Designing a minibinder for a DUF1292 protein

A helical phenylalanine, surrounded by acidic residues, is the landmark of this site on the DUF1292 domain-containing protein of Metamycoplasma auris. The starting minibinder, 63 residues long, covers it with a helix and lays its first strand beside a target strand.

Target sequence: MIKETKKNKINIFSAEREIILEDDEKIYSVFEIEENGNIFAVFATHEALIFAQRKEDEIIEIEDEAIIDILFDVLEKFFEENDLVDKEGNIITHNYFNDEAFEETK

Starting binder: SKKLRFVAIYFFFIDGKLNAIYVKLKFVDEENGDPIILEYRLPPDTTLKEIKEFVKKVRLELN

Predicted starting complex, target first:
């Protein structure tokens, strides 16, 4: 019962992670990878995880399904070691998918 | 069978109102190059690994 999560807590809604889209929607960088000179990332909103390519302050669709596979693999490893938290410190990883580790700690 | 090429996953999230995980995928119709957007609802207890496997399954079945 004291053995809670061993995961790092990432304050996802920080200014450093924020990208403001053309419709004033805000997304937050979970992680980025570089492949073939391009930056690919998973972004988060309060509701969703988004897979996209980043070009400066814009995002575009990923055209290569192999990149999608890589992003899933990195994302799986990311959530093995990390949780996302909101500004109040609440774990929000379970907003996106069933996080079995979270359920076990509660 | 339909010839669709998988291009992207836009997003996924748990929608508590619908008691489901929403997944939005993009394919391209290989006959004319048109984008095809397909939306799926998965059980709300679906794990990240299961979402990954579901996306792979759909990708293989529709290609």
């Amino acid at each position: 019962m004291i053995k809670e999560t061993k995961k790092n807590k990432i304050n996802i809604f920080s200014a450093e992670r924020e990208i403001i889209l053309e419709d004033d929607e805000k997304i937050y960088s979970v992680f980025e990878i570089e492949e073939n000179g391009n930056i690919f990332a998973v972004f988060a909103t309060h509701e969703a995880l988004i897979f996209a390519q980043r070009k400066e302050d814009e995002i575009i669709e990923i055209e290569d399904e192999a990149i999608i596979d890589i992003l899933f693999d990195v994302l799986e490893k990311f959530f093995e070691e990390n949780d996302l938290v909101d500004k109040e410190g609440n774990i929000i990883t379970h907003n996106y998918f069933n996080d079995e580790a979270f359920e076990e700690t509660k | 069978s339909k010839k669709l090429r998988f291009v992207a996953i836009y997003f996924f999230f748990i929608d508590g109102k619908l008691n489901a995980i929403y997944v939005k995928l993009k394919f391209v119709d290989e006959e004319n190059g048109d984008p095809i957007i397909l939306e799926y609802r998965l059980p709300p207890d679906t794990t990240l690994k299961e979402i990954k496997e579901f996306v792979k399954k759909v990708r293989l079945e529709l290609n």

All structures here, and all verdicts on whether binding rises, falls or holds, are computed rather than measured. Each round makes replacements in the running best, initially the starting binder.

Round 1 tries I51L, which per the model probably lowers affinity. I51, in the binder's helix, rests on that phenylalanine, target F72, whereas leucine finds no steady contact. The two side chains are equally large, so branching may be what matters. The starting design stays.

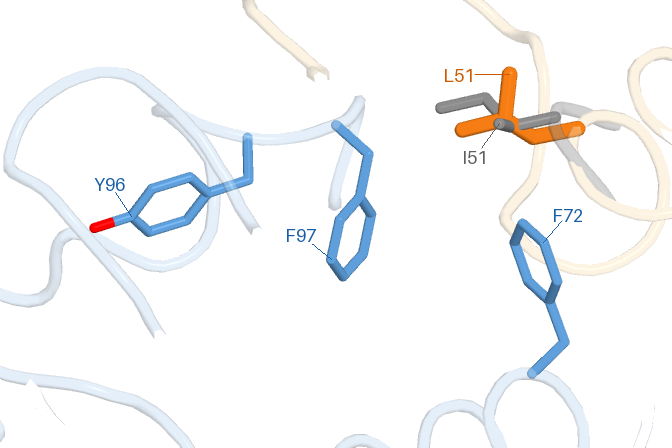
I51L near target F72, Y96 and F97, with the old side chain gray, the new one orange and target residues blue. Dashes in these pictures mark polar contacts in a single prediction; the text follows the consensus of the predictions, so the two can differ.

Round 2 brings F6L+F11I, following which the complex is predicted to be far more stable. Both sit in the binder's first strand. Position 6 keeps its packing on target E65 and I68. Position 11 goes from grazing the target strand to making a backbone hydrogen bond with target L49 and packing on target F51, although binder loops lose hydrogen bonds to target N95 and N98. Beta-branched isoleucine suits strands and may improve the pairing, but neither replacement is tested alone. Both carry forward.

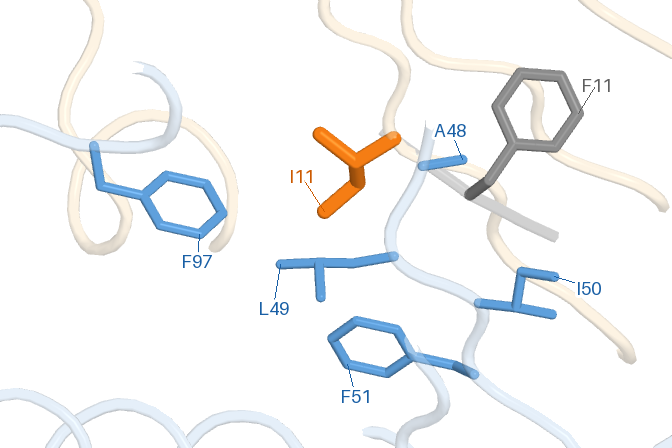
F11I with target A48, L49, I50, F51 and F97.

In round 3, judged against the running best, the R5A+D15R variant's predicted hold is looser. Binder R5 packs on target E65 and hydrogen-bonds to the backbone of target I62, while alanine merely brushes E65. The new loop arginine hydrogen-bonds to target H94, apparently without compensating. Neither is kept.

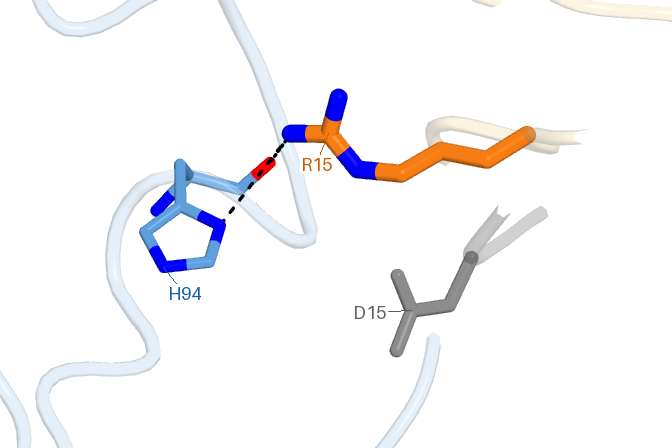
D15R beside target H94, with the old binder laid onto the new pose.

In round 4, it would seem that K52R leaves computed affinity about where it was. Either residue at this helix position packs on target F72 and forms salt bridges with target D73 and E76, suggesting that both suit this acidic patch. Arginine adds a hydrogen bond to the backbone of target D69, but binder I51 and V55 lose contact with F72. Lysine stays.

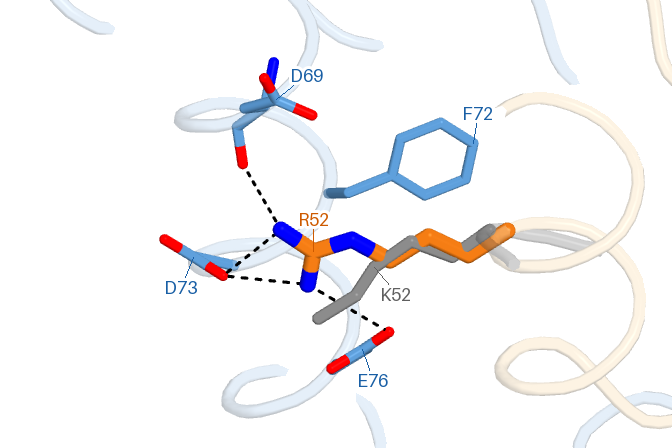
K52R with target D69, F72, D73 and E76.

Round 5 evaluates Y10I+N19G+L60K, and the predicted effect on binding is neutral. Strand position 10 lies against target I50 either way, and binder positions 19 and 60 have no lasting target contact before or after. The pose shifts, with binder L6 trading target I68 for I62, and the set is dropped.

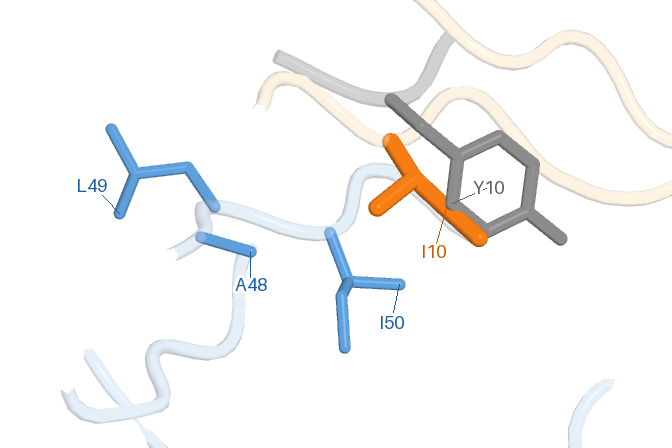
Y10I with target A48, L49 and I50.

Round 6 tries L48E, which per the model probably lowers affinity sharply. L48, on the binder's helix, nestles among target F72, L75, E76, F79 and F97. Glutamate loses F72 and F79 and brings a negative charge close to E76. Poorer hydrophobic packing and repulsion are the likely costs, and leucine stays.

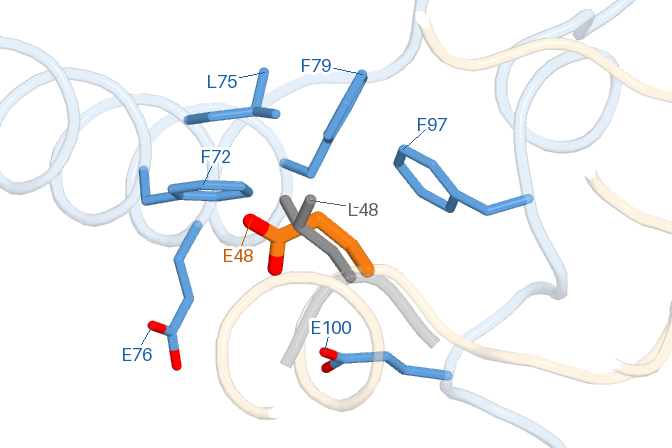
L48E with target F72, L75, E76, F79, F97 and E100.

Following K49R in round 7, the modelled complex is about equally stable. Both side chains only skim target E76 from the binder's helix, so exchanging one positive charge for another plausibly matters little. The running best is unchanged.

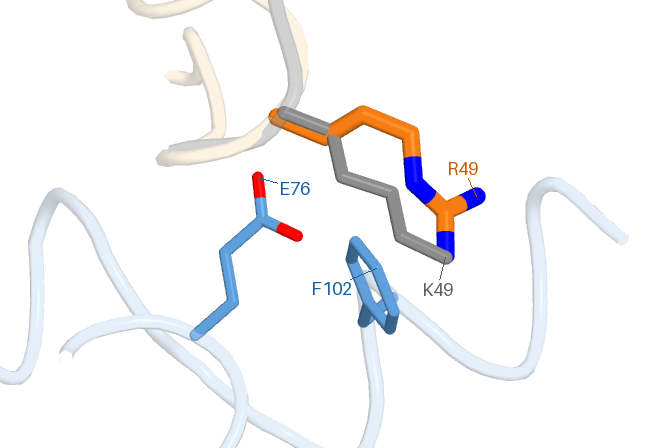
K49R with target E76 and F102.

In round 8, the I9V+Y10T+F12R variant's predicted hold is firmer than that of the running best. Binder V9 retains the backbone hydrogen bond to target F51 and the packing on target F51 and F72, and also meets target I68. Binder T10 and R12 have only glancing contact where their aromatic predecessors packed on target I50 and A48. Those rings thus look dispensable, though the gain cannot be assigned to one replacement. All three carry forward.

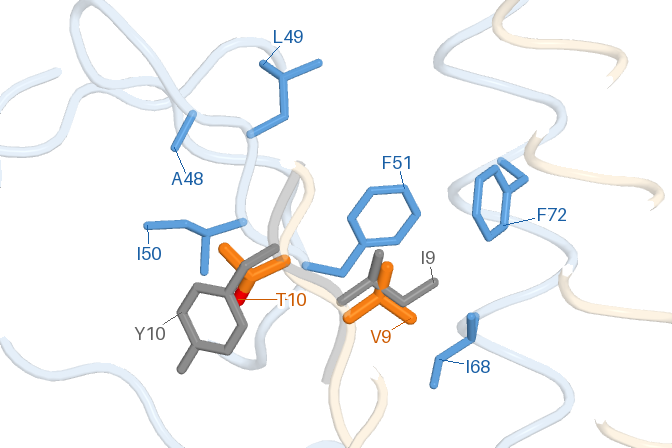
I9V+Y10T with target A48, L49, I50, F51, I68 and F72.

In round 9, V9I+T46R appears to leave predicted affinity much lower. Binder position 9 keeps the same partners, and loop residue R46 gains a backbone hydrogen bond with target N98. The contacts do not explain so large a drop, and the pair is discarded.

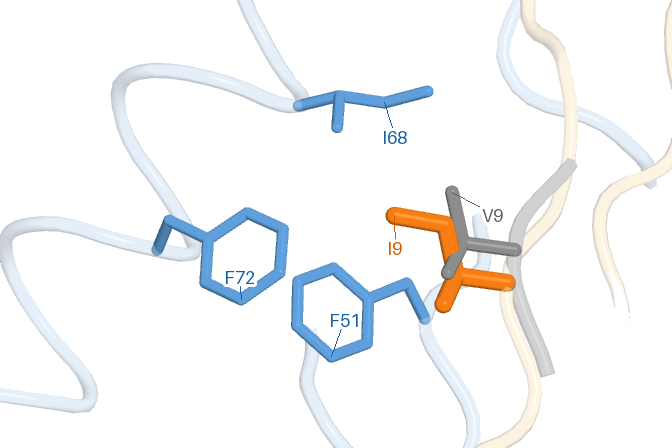
V9I with target F51, I68 and F72.

Round 10 evaluates L6V+K17L+L48I, and the computed call on binding is unfavorable. Binder position 6 keeps its contacts, while position 48 exchanges target F72 for F79. Binder loop residue K17 hydrogen-bonds to the backbone of target H94 and lies along target Y96, F97 and N98, all of which leucine gives up. Either loss could be responsible, and nothing is kept.

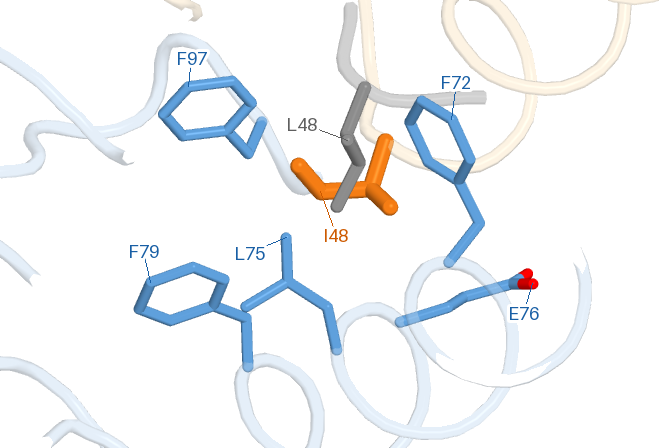
L48I with target F72, L75, E76, F79 and F97.

Round 11 tries F13S+K17R+I51M, which per the model probably does not alter affinity. In the binder's loop, S13 sheds the ring's packing on target A48, L49, Y96 and F97 but hydrogen-bonds to the backbone of target N95. Binder R17 adds a salt bridge to target E103, while M51 leaves target F72. Polar gains may offset lost packing. The running best stands.

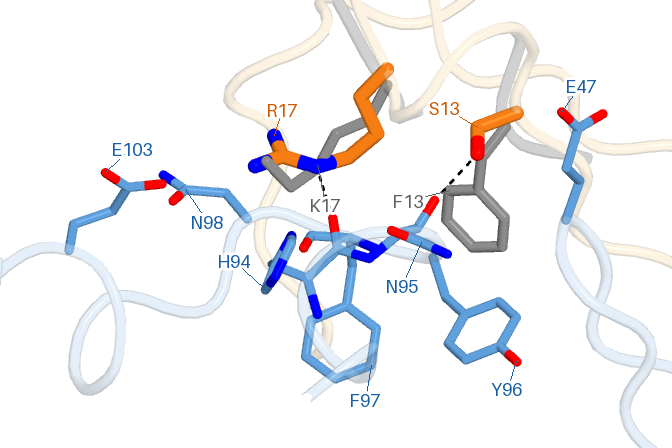
K17R+F13S with target E47, H94, N95, Y96, F97, N98 and E103.

Following V9L in round 12, the complex is expected to be about as stable. Leucine loses target I68 but preserves the backbone bond to target F51 and the packing on target F51 and F72, so this strand position seems able to accept a larger side chain. Valine stays.

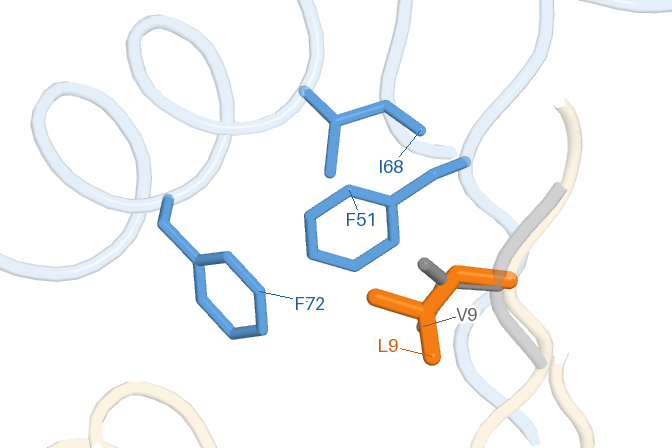
V9L with target F51, I68 and F72.

In round 13, the P44V+K49Y variant's modelled hold is neither firmer nor looser. Binder loop position 44 hardly reaches target N98 in either form, and tyrosine leans on target E76 as lysine does in the running best. Both positions look peripheral, and neither replacement is adopted.

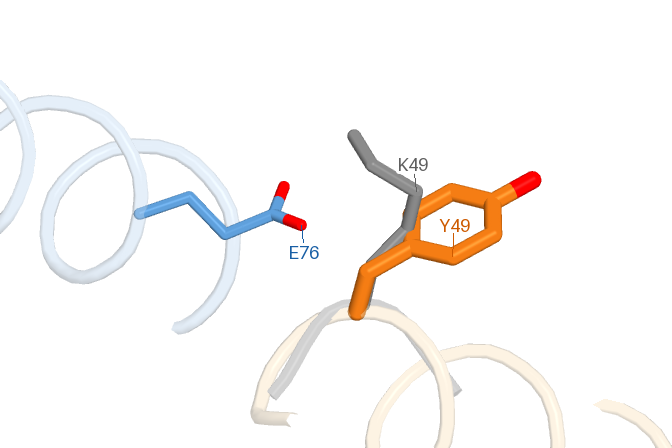
K49Y beside target E76.

In round 14, it would seem that I11Y leaves predicted affinity lower. Tyrosine packs on target E47, L49, N95 and Y96, but its backbone pairs with E47 instead of L49. The pose shifts, and binder L6 loses target E65 and I68. The bulky ring may push the strand out of register, which would also fit the weak contact made by the original phenylalanine. Isoleucine stays.

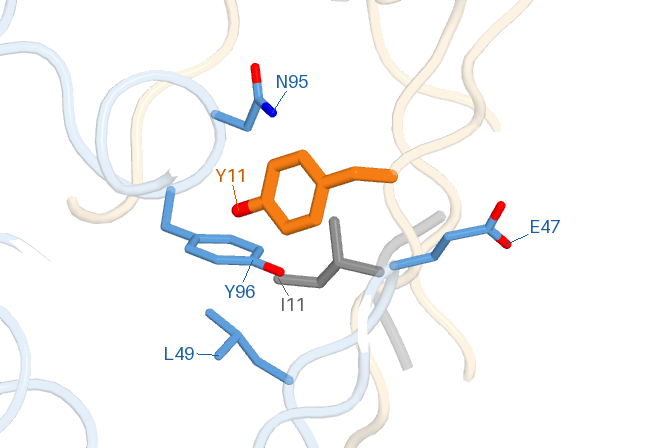
I11Y with target E47, L49, N95 and Y96, the old binder laid onto the new pose.

Round 15 evaluates I11M+P44I+L48K, and the predicted effect on binding is strongly unfavorable. The variant cannot be placed reliably on the target, so there are no new contacts to interpret. A charge replacing binder L48 among hydrophobic target residues is a plausible cause, as with L48E, but the other replacements may contribute. All are dropped.

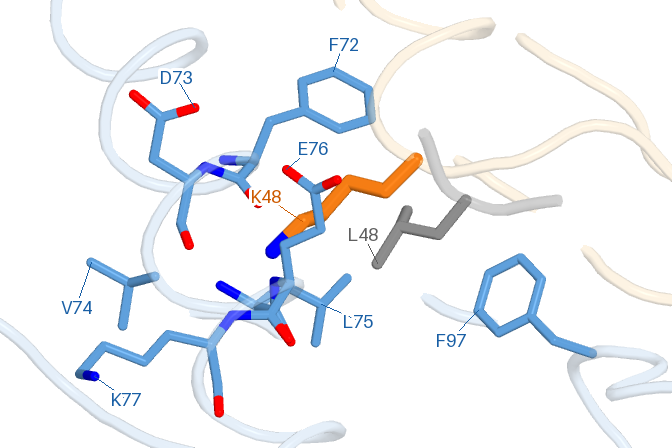
L48K with target F72, D73, V74, L75, E76, K77 and F97, the variant laid onto the earlier design's pose.

Round 16 tries I14P, which per the model probably boosts affinity. Isoleucine in this binder loop has no consistent target partner, and proline only grazes target E47. Binder D15 even ends up near the like charge of E47, so contacts do not explain the gain. Proline may stiffen the loop in a useful shape, and it is kept.

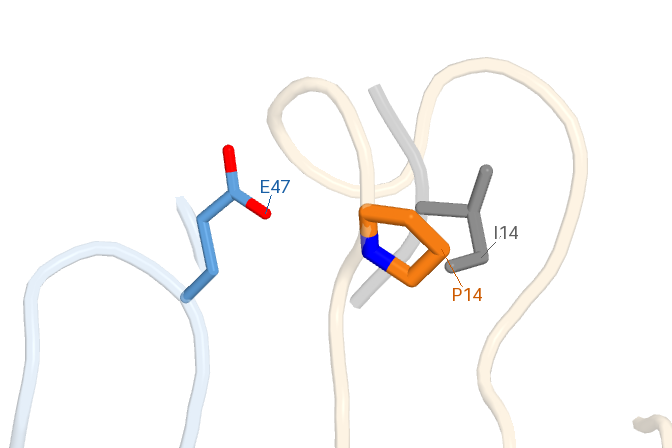
I14P beside target E47.

The overall best carries F6L+I9V+Y10T+F11I+F12R+I14P and is predicted to bind far better than the start, with a confidently modelled interface.

Final binder: SKKLRLVAVTIRFPDGKLNAIYVKLKFVDEENGDPIILEYRLPPDTTLKEIKEFVKKVRLELN

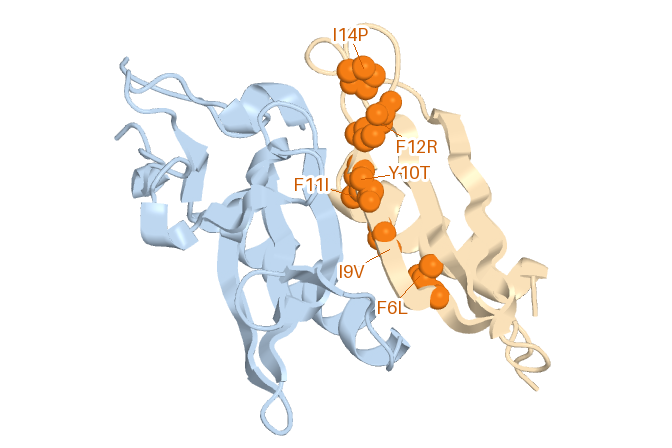
The final complex, target pale blue and binder pale orange, with side chains that differ from the start as orange spheres.

The predictions favor a binder strand that pairs through its backbone, at positions 7, 9 and 11 and on into loop position 13, with target I62, F51, L49 and E47 respectively. Aliphatic side chains suit binder positions 6, 9 and 11, and the following loop does well with proline at 14 and a long, positive side chain at 17. On the binder's helix, they favor leucine at 48 and isoleucine at 51 against target F72 and F97, with lysine or arginine at 52 facing target D73 and E76. They argue against a charge at binder position 48, an aromatic ring at 11 and leucine at 51.